Interviewer: A glutamate stands out beside a leucine-rich patch on our target, an EthD family reductase. How does the starting minibinder meet that surface?

Target sequence: MYKLVIIVPRQSVIHSLQEHWPKFLHLAERMPGLVRESHTRPHTYLYGMQRLELIQEFYFPDLPALEAALLSDVGQAAGSMLQEITGGRVTVLIAEHMEASLPIEATDAA

Starting binder: SDEVRDRLFVKYLEKKLAKLEASGEDAEEEKRVIREMLRLAKEEGYSAEQAIAAMKGNKEALERIAGGNIFAFSALESVLSRN

Structure prediction before any mutation:
């Protein structure tokens, strides 16, 4: 599976970002081939120099599907909106995503 | 979905070319590169990957064709990084 990862650094004008983010999400959710999305808001800063406001992820079955979504009319509109609301201060990357559930060790009753 | 991506790539280029032609902007290198990629895709059956790779020597023009749109630029960089 492949994902588009959007990392928004902490900004001094957080109110404007929070005000406009739902509209961006509503648009981006319409990208063709999208199978899942994830929104992460950092809670506590433990270590590191870069402070982040949020991490948004959009999941696709494969890399060509992700690329097609970026090139679609909806994707292009979403990209323009993202640039407008972040002022271009954003990191966008494509990642291969692999996950598995770890088995939960059962406690024997005996 | 290579087919869907390649179809949308052609659609994106056609739309961009029409916009550049209608605007009257001095974007002759961009128009030339777009027309060649469209020719390769439509007449020679090139995929988006192959068409972009063929224009690799025109990187500045490719970046301007992406138009500063974060997602258009990201799609371009994805294809270029594999070639």
């Amino acid at each position: 599976m492949y994902k588009l990862v959007i990392i928004v650094p902490r900004q001094s004008v957080i109110h404007s970002l929070q005000e406009h983010w739902p509209k961006f999400l509503h648009l981006a959710e319409r990208m063709p081939g999208l199978v899942r999305e994830s929104h992460t808001r950092p809670h506590t800063y433990l270590y590191g120099m870069q402070r982040l406001e949020l991490i948004q992820e959009f999941y696709f079955p494969d890399l060509p599907a992700l690329e097609a979504a970026l090139l679609s009319d909806v994707g292009q509109a979403a990209g323009s909106m993202l640039q407008e609301i972040t002022g271009g201060r954003v990191t966008v990357l494509i990642a291969e995503h692999m996950e598995a559930s770890l088995p939960i060790e059962a406690t024997d009753a005996a | 979905s290579d087919e869907v991506r390649d179809r949308l790539f052609v659609k994106y280029l056609e739309k961009k070319l029409a916009k550049l032609e209608a605007s009257g902007e001095d974007a002759e290198e961009e128009k030339r590169v777009i027309r060649e990629m469209l020719r390769l895709a439509k007449e020679e059956g090139y995929s988006a990957e192959q068409a972009i790779a063929a224009m690799k020597g025109n990187k500045e023009a490719l970046e301007r064709i992406a138009g500063g749109n974060i997602f258009a630029f990201s799609a371009l960089e994805s294809v270029l990084s594999r070639n």

Designer: Every structure and effect here comes from computer prediction, with nothing measured. That glutamate, target E67, forms salt bridges with binder R5 and R82. A binder loop sets F71 into a hydrophobic pocket lined by target L4, I6, L70, G75, A78, G79 and L82.

Interviewer: Does Y12H, in the binder's first helix, improve binding?

Designer: No, it is a predicted regression. Tyrosine rests against target Q76, which the smaller histidine hardly reaches. The pose shifts, and binder R7 replaces R5 as a partner of target E67. The starting design remains the incumbent, our best so far.

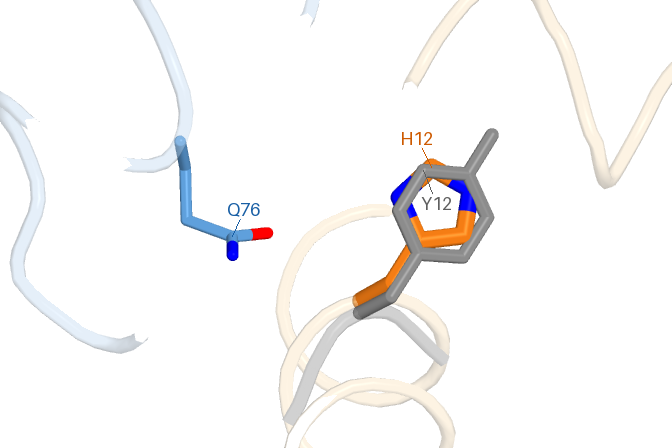
Y12H beside target Q76, with the old binder overlaid on the new pose, the old side chain gray, the new one orange and the target residue blue. Only one of the repeated predictions is pictured each time, with dashes for its possible hydrogen bonds; the text counts only contacts that most of the models share.

Interviewer: Is F9Y with I70L an upgrade?

Designer: No, a predicted downgrade. Position 9, in the first helix, loses its faint contact with target L71. In the loop, leucine keeps target L82 and Q83 but misses V92. Isoleucine's branching may fit better, though either swap could be responsible.

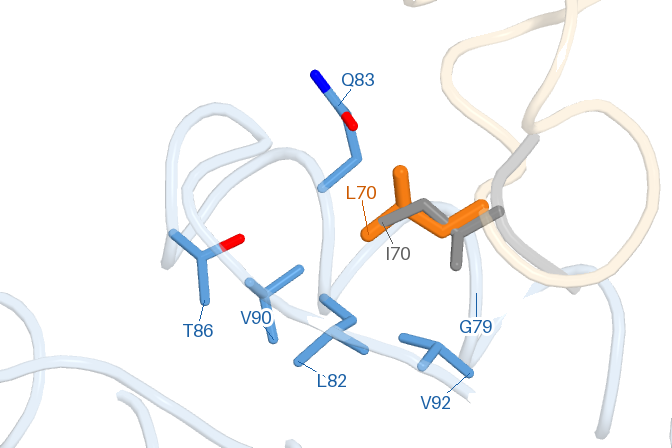
I70L among target residues including L82, Q83 and V92.

Interviewer: Relative to the incumbent, is the L8P variant tighter or looser?

Designer: Looser, by prediction. Binder L8 lies against target A68 and S72, whereas the proline variant cannot be placed reliably. Proline lacks a backbone amide hydrogen and probably disrupts the first helix.

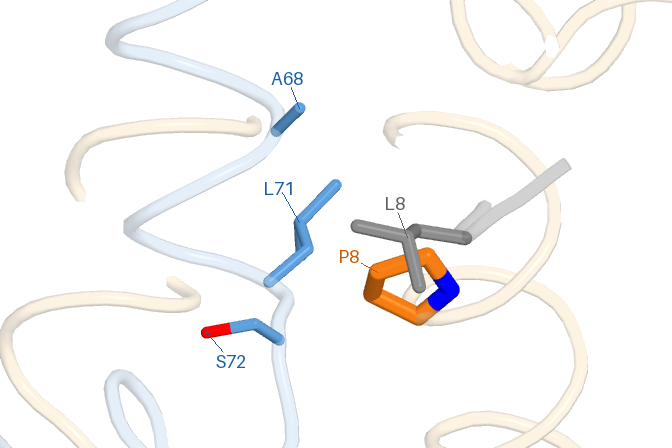
L8P near target A68, L71 and S72.

Interviewer: Does A75L, in the binder's fifth helix, favour binding or disfavour it?

Designer: Neither, the prediction suggests. Alanine touches target L70 and L71; leucine touches E67 and L71. Binder F71 gains target V92, but binder S78 loses its hydrogen bond to target E67, so the changes may cancel. The incumbent stays.

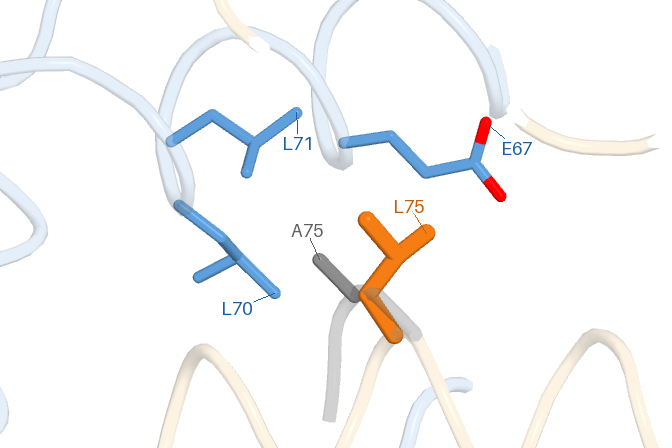
A75L beside target E67, L70 and L71.

Interviewer: Is binding worse or better with A75G?

Designer: Better, as modelled, and this variant becomes the incumbent. Glycine gives up alanine's contacts with target L70 and L71. The binder resettles, bringing its V4 and L8 against target E67, with the salt bridge passing from binder R5 to R7. Y12H makes that same exchange and fares worse, so the bridge alone cannot explain the gain.

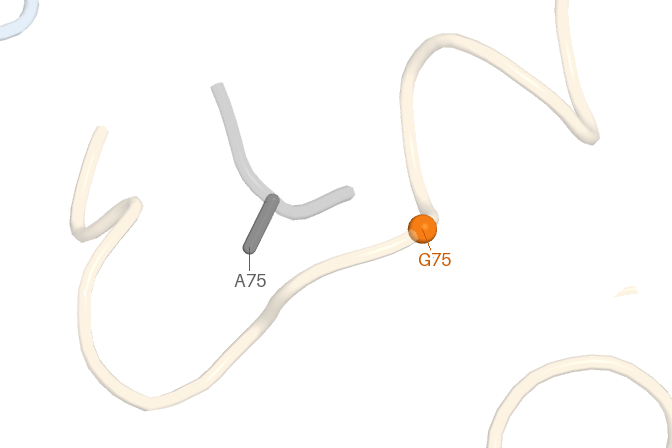
A75G, with the old binder overlaid on the new pose and no target residue close enough to draw.

Interviewer: How do L8A and I70T together affect recognition of the target?

Designer: Predicted recognition suffers. At binder position 8, alanine touches target A68 instead of E67 and L71. In the loop, threonine retains target V92 but loses L82 and Q83, and the pose shifts. Both swaps remove hydrophobic surface, a plausible cost that cannot be divided between them.

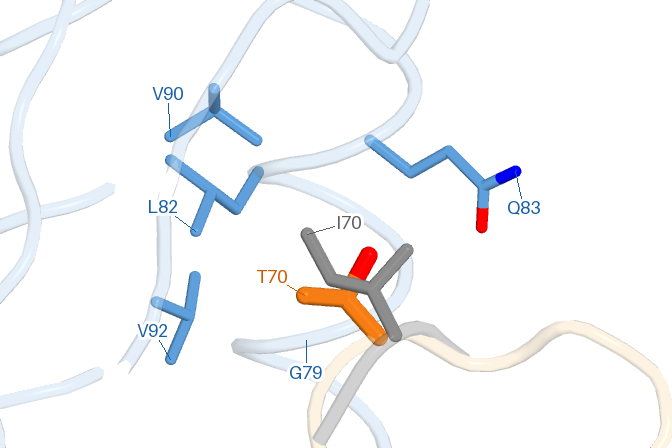
I70T among target residues including L82, Q83 and V92.

Interviewer: Does K31I represent an improvement?

Designer: No, computed binding is neither better nor worse. Neither lysine nor isoleucine at this position in the binder's second helix makes lasting contact with the target. The swap is not kept.

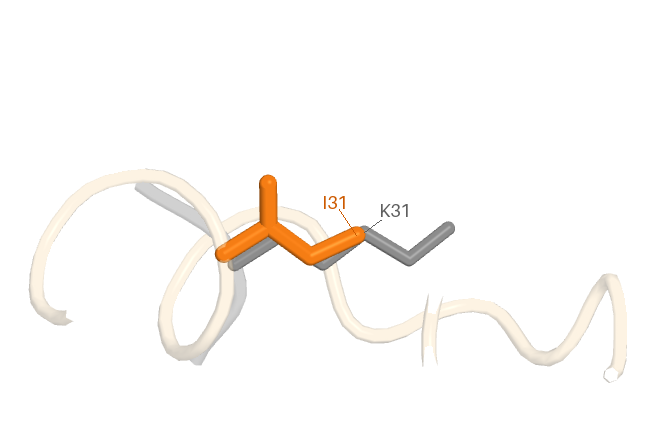
K31I, with no target residue near enough to show.

Interviewer: Is F71V an upgrade?

Designer: No, a modelled downgrade. The binder's phenylalanine reaches across the target pocket, from L4 and I6 on a strand to A78 and L82 on a helix. Valine retains only target L70 and presumably leaves the pocket underfilled. The hydrogen bond from binder G67's backbone to target S80 also disappears.

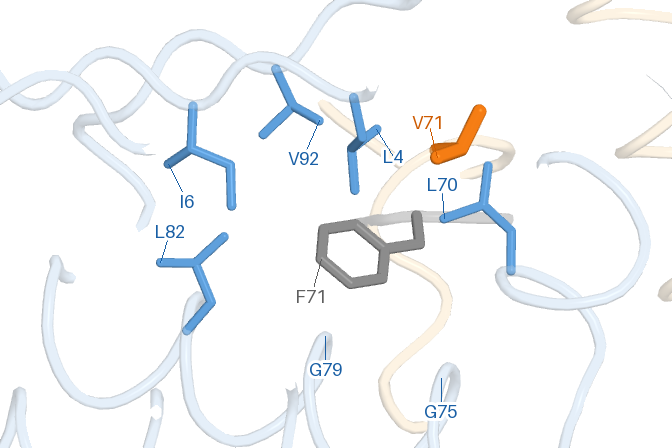
F71V among target residues including L4, I6, L70 and L82.

Interviewer: Is the variant with V4L and G67P tighter or looser?

Designer: Far looser, by prediction. In the incumbent, V4 on the first helix meets target L63 and E67, while loop residue G67 bonds to target S80. The variant has no dependable placement. Proline may restrict the loop or leucine may crowd the helix contact; their effects are not separated.

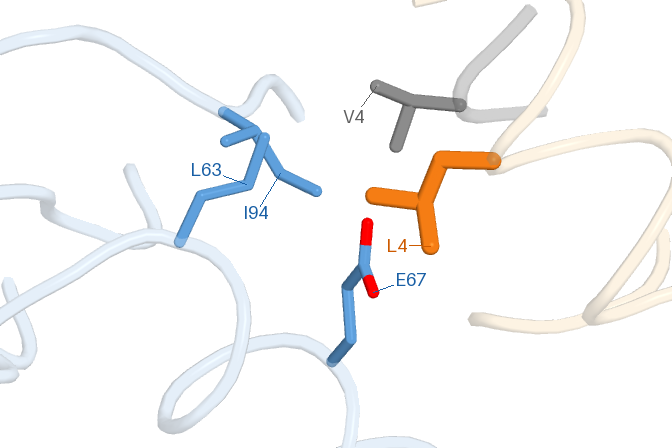
V4L near target L63, E67 and I94.

Interviewer: Does K15H favour binding or disfavour it?

Designer: It is expected to disfavour it. This first-helix lysine forms a salt bridge with target D73 and a hydrogen bond to the backbone of target L71. Histidine only grazes that leucine, and is probably too short and too rarely charged to substitute.

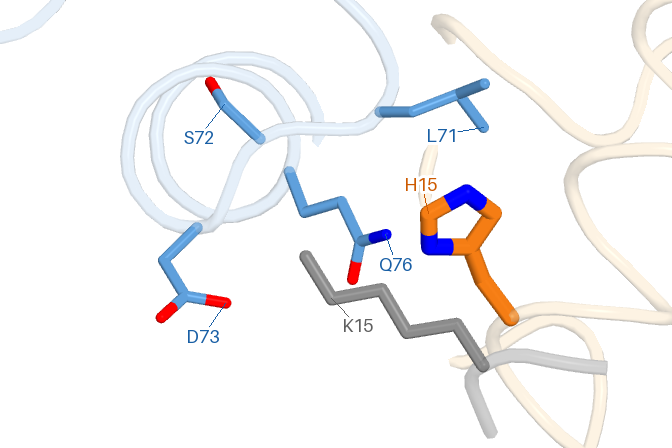
K15H beside target L71, S72, D73 and Q76.

Interviewer: Is binding worse or better with A72K?

Designer: Worse, as computed. The loop alanine brushes target L71, whereas lysine brushes target Q83 and G88. Binder I70 trades target L82 for L70 and G79, and binder G67 loses its bond to target S80. The long side chain seems to unsettle the loop for little return.

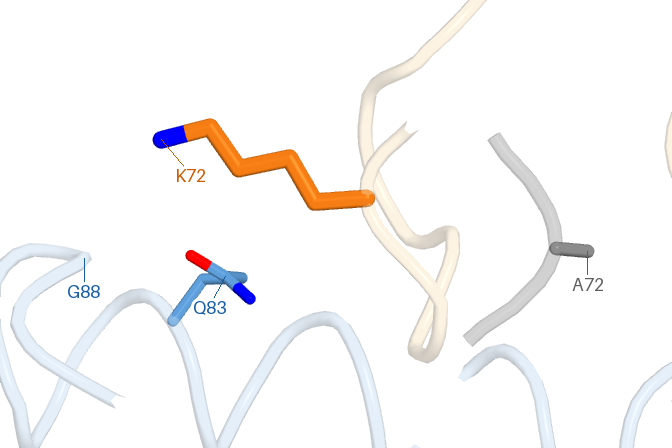
A72K near target Q83 and G88, with the old binder overlaid on the new pose.

Interviewer: Could you help me understand what L8D does to recognition?

Designer: Predicted recognition suffers greatly. Aspartate keeps target L71 but loses E67, and the pose shifts, with binder R5 replacing R7 in the salt bridge. A negative charge probably sits poorly between the target's glutamate and leucine.

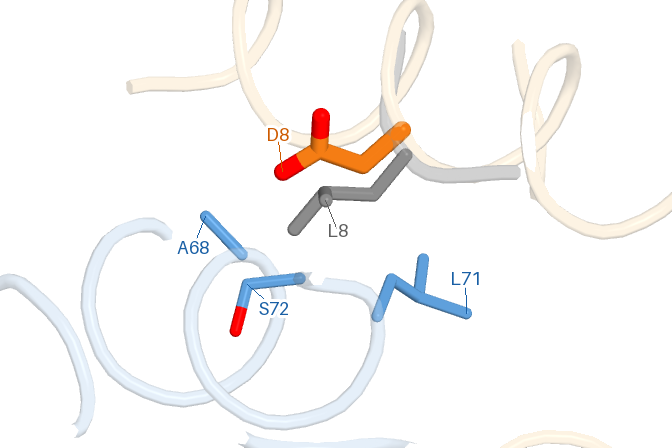
L8D near target A68, L71 and S72, with the old binder overlaid on the new pose.

Interviewer: Does K11A with N69F improve binding?

Designer: Yes, a large predicted improvement, and both swaps join A75G in the incumbent. Binder position 11 touches target L71 before and after. Binder N69 rests on target Q76, but F69 enters the pocket, meeting target L4, I6, F24, L70, G75, A78, G79 and L82.

The pose changes around it. Binder F71 leaves the pocket and bonds through its backbone to target Q83, while binder G68's backbone bonds to target S80 and Q83. Binder K15 loses its salt bridge. The newly seated ring is a plausible explanation, but no variant isolates it from K11A.

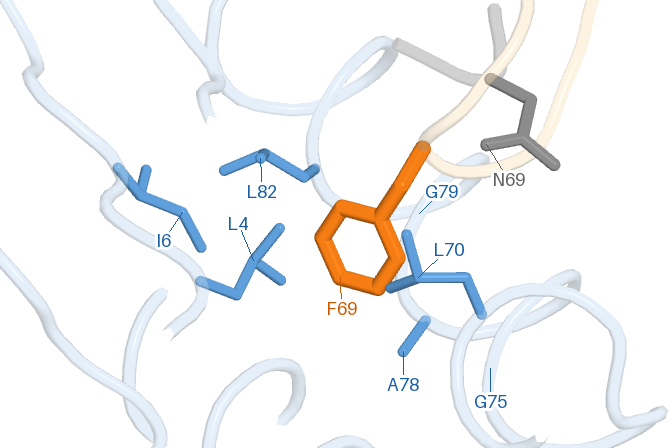
N69F among target residues including L4, I6, L70 and L82, with the old binder overlaid on the new pose.

Interviewer: Is L8M with I70V an upgrade?

Designer: No, a computed downgrade. Methionine keeps target E67 but trades L71 for L70. Binder I70 now lies against both those leucines, and the shorter valine only skims target L71. Binder K15 regains its salt bridge with target D73, but poorer hydrophobic contact from either swap may outweigh that.

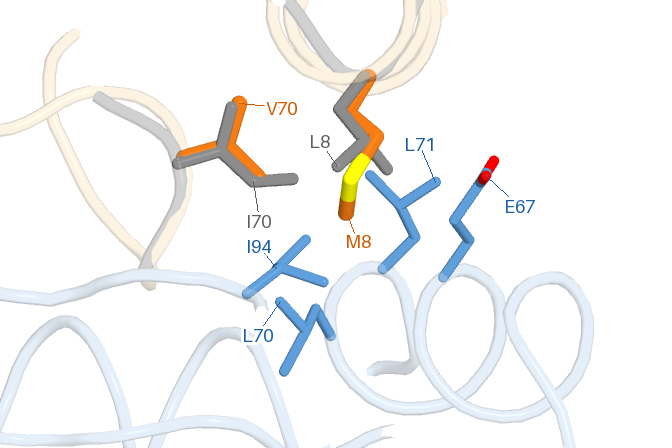
L8M and I70V near target E67, L70, L71 and I94.

Interviewer: Is the variant with G68A and F71L tighter or looser than the incumbent?

Designer: Far looser, as modelled. Alanine touches target Q76 but loses glycine's backbone bonds to target S80 and Q83. Leucine loses phenylalanine's backbone bond to target Q83 and finds no stable partner. The pose shifts, and binder G67 takes up target S80. A distorted loop seems likely, though neither swap can be singled out.

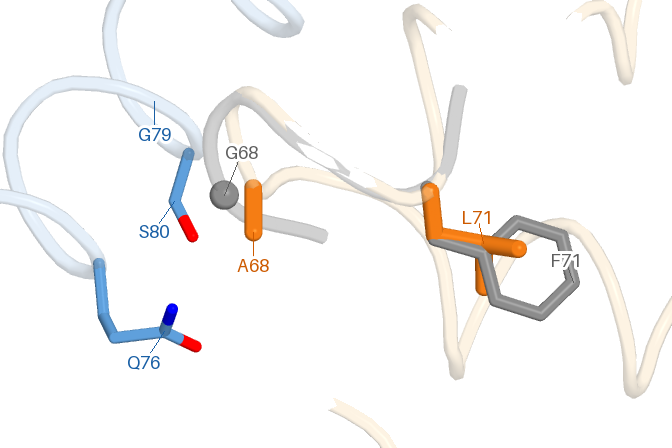
G68A and F71L near target Q76, G79 and S80.

Interviewer: Does G67R favour binding or disfavour it?

Designer: It strongly disfavours predicted binding. Glycine only brushes target S80 and Q83, and arginine just S80, yet binder G68 and F71 both lose their backbone bonds to target Q83. Glycine may permit a loop shape that aligns its neighbours.

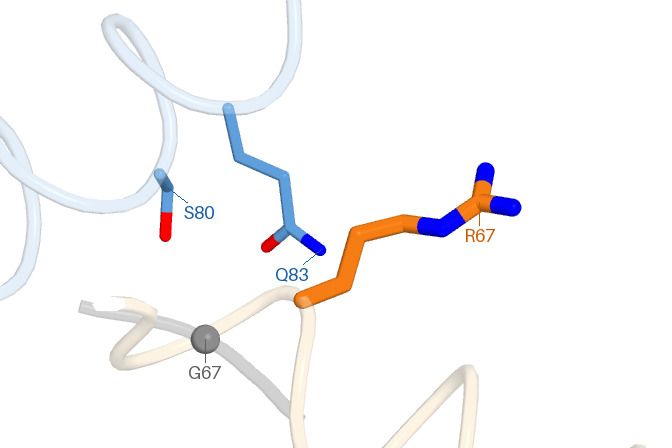
G67R beside target S80 and Q83.

Interviewer: Which design is best overall?

Designer: The one carrying K11A, N69F and A75G, predicted to bind far better than the start, with a confidently modelled interface.

Its sequence: SDEVRDRLFVAYLEKKLAKLEASGEDAEEEKRVIREMLRLAKEEGYSAEQAIAAMKGNKEALERIAGGFIFAFSGLESVLSRN

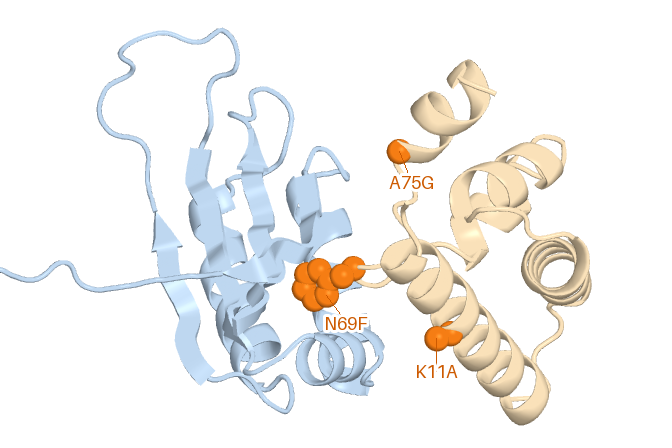
The final complex, with the target pale blue, the binder pale orange and side chains that differ from the start as orange spheres.

Interviewer: What does this target want from a binder?

Designer: The predictions favour an aromatic ring in the target's hydrophobic pocket, supplied in the best design by F69, with binder I70 covering target L70 and L71. They favour a loop that offers its backbone for hydrogen bonds: binder G68 to target S80, and binder G68, F71 and F73 to target Q83. Binder S74 adds a bond to the backbone of target G88.

Along the binder's first helix, they favour a positive R7 facing target E67, a hydrophobic L8 against target E67 and L71, and an aromatic Y12 against target Q76. Glycine is preferred at binder position 75.

They argue against proline or aspartate at binder position 8, arginine at 67, lysine at 72, and shrinking whichever ring occupies the pocket. Keeping binder G68 and I70 also looks prudent, though that evidence comes only from paired swaps.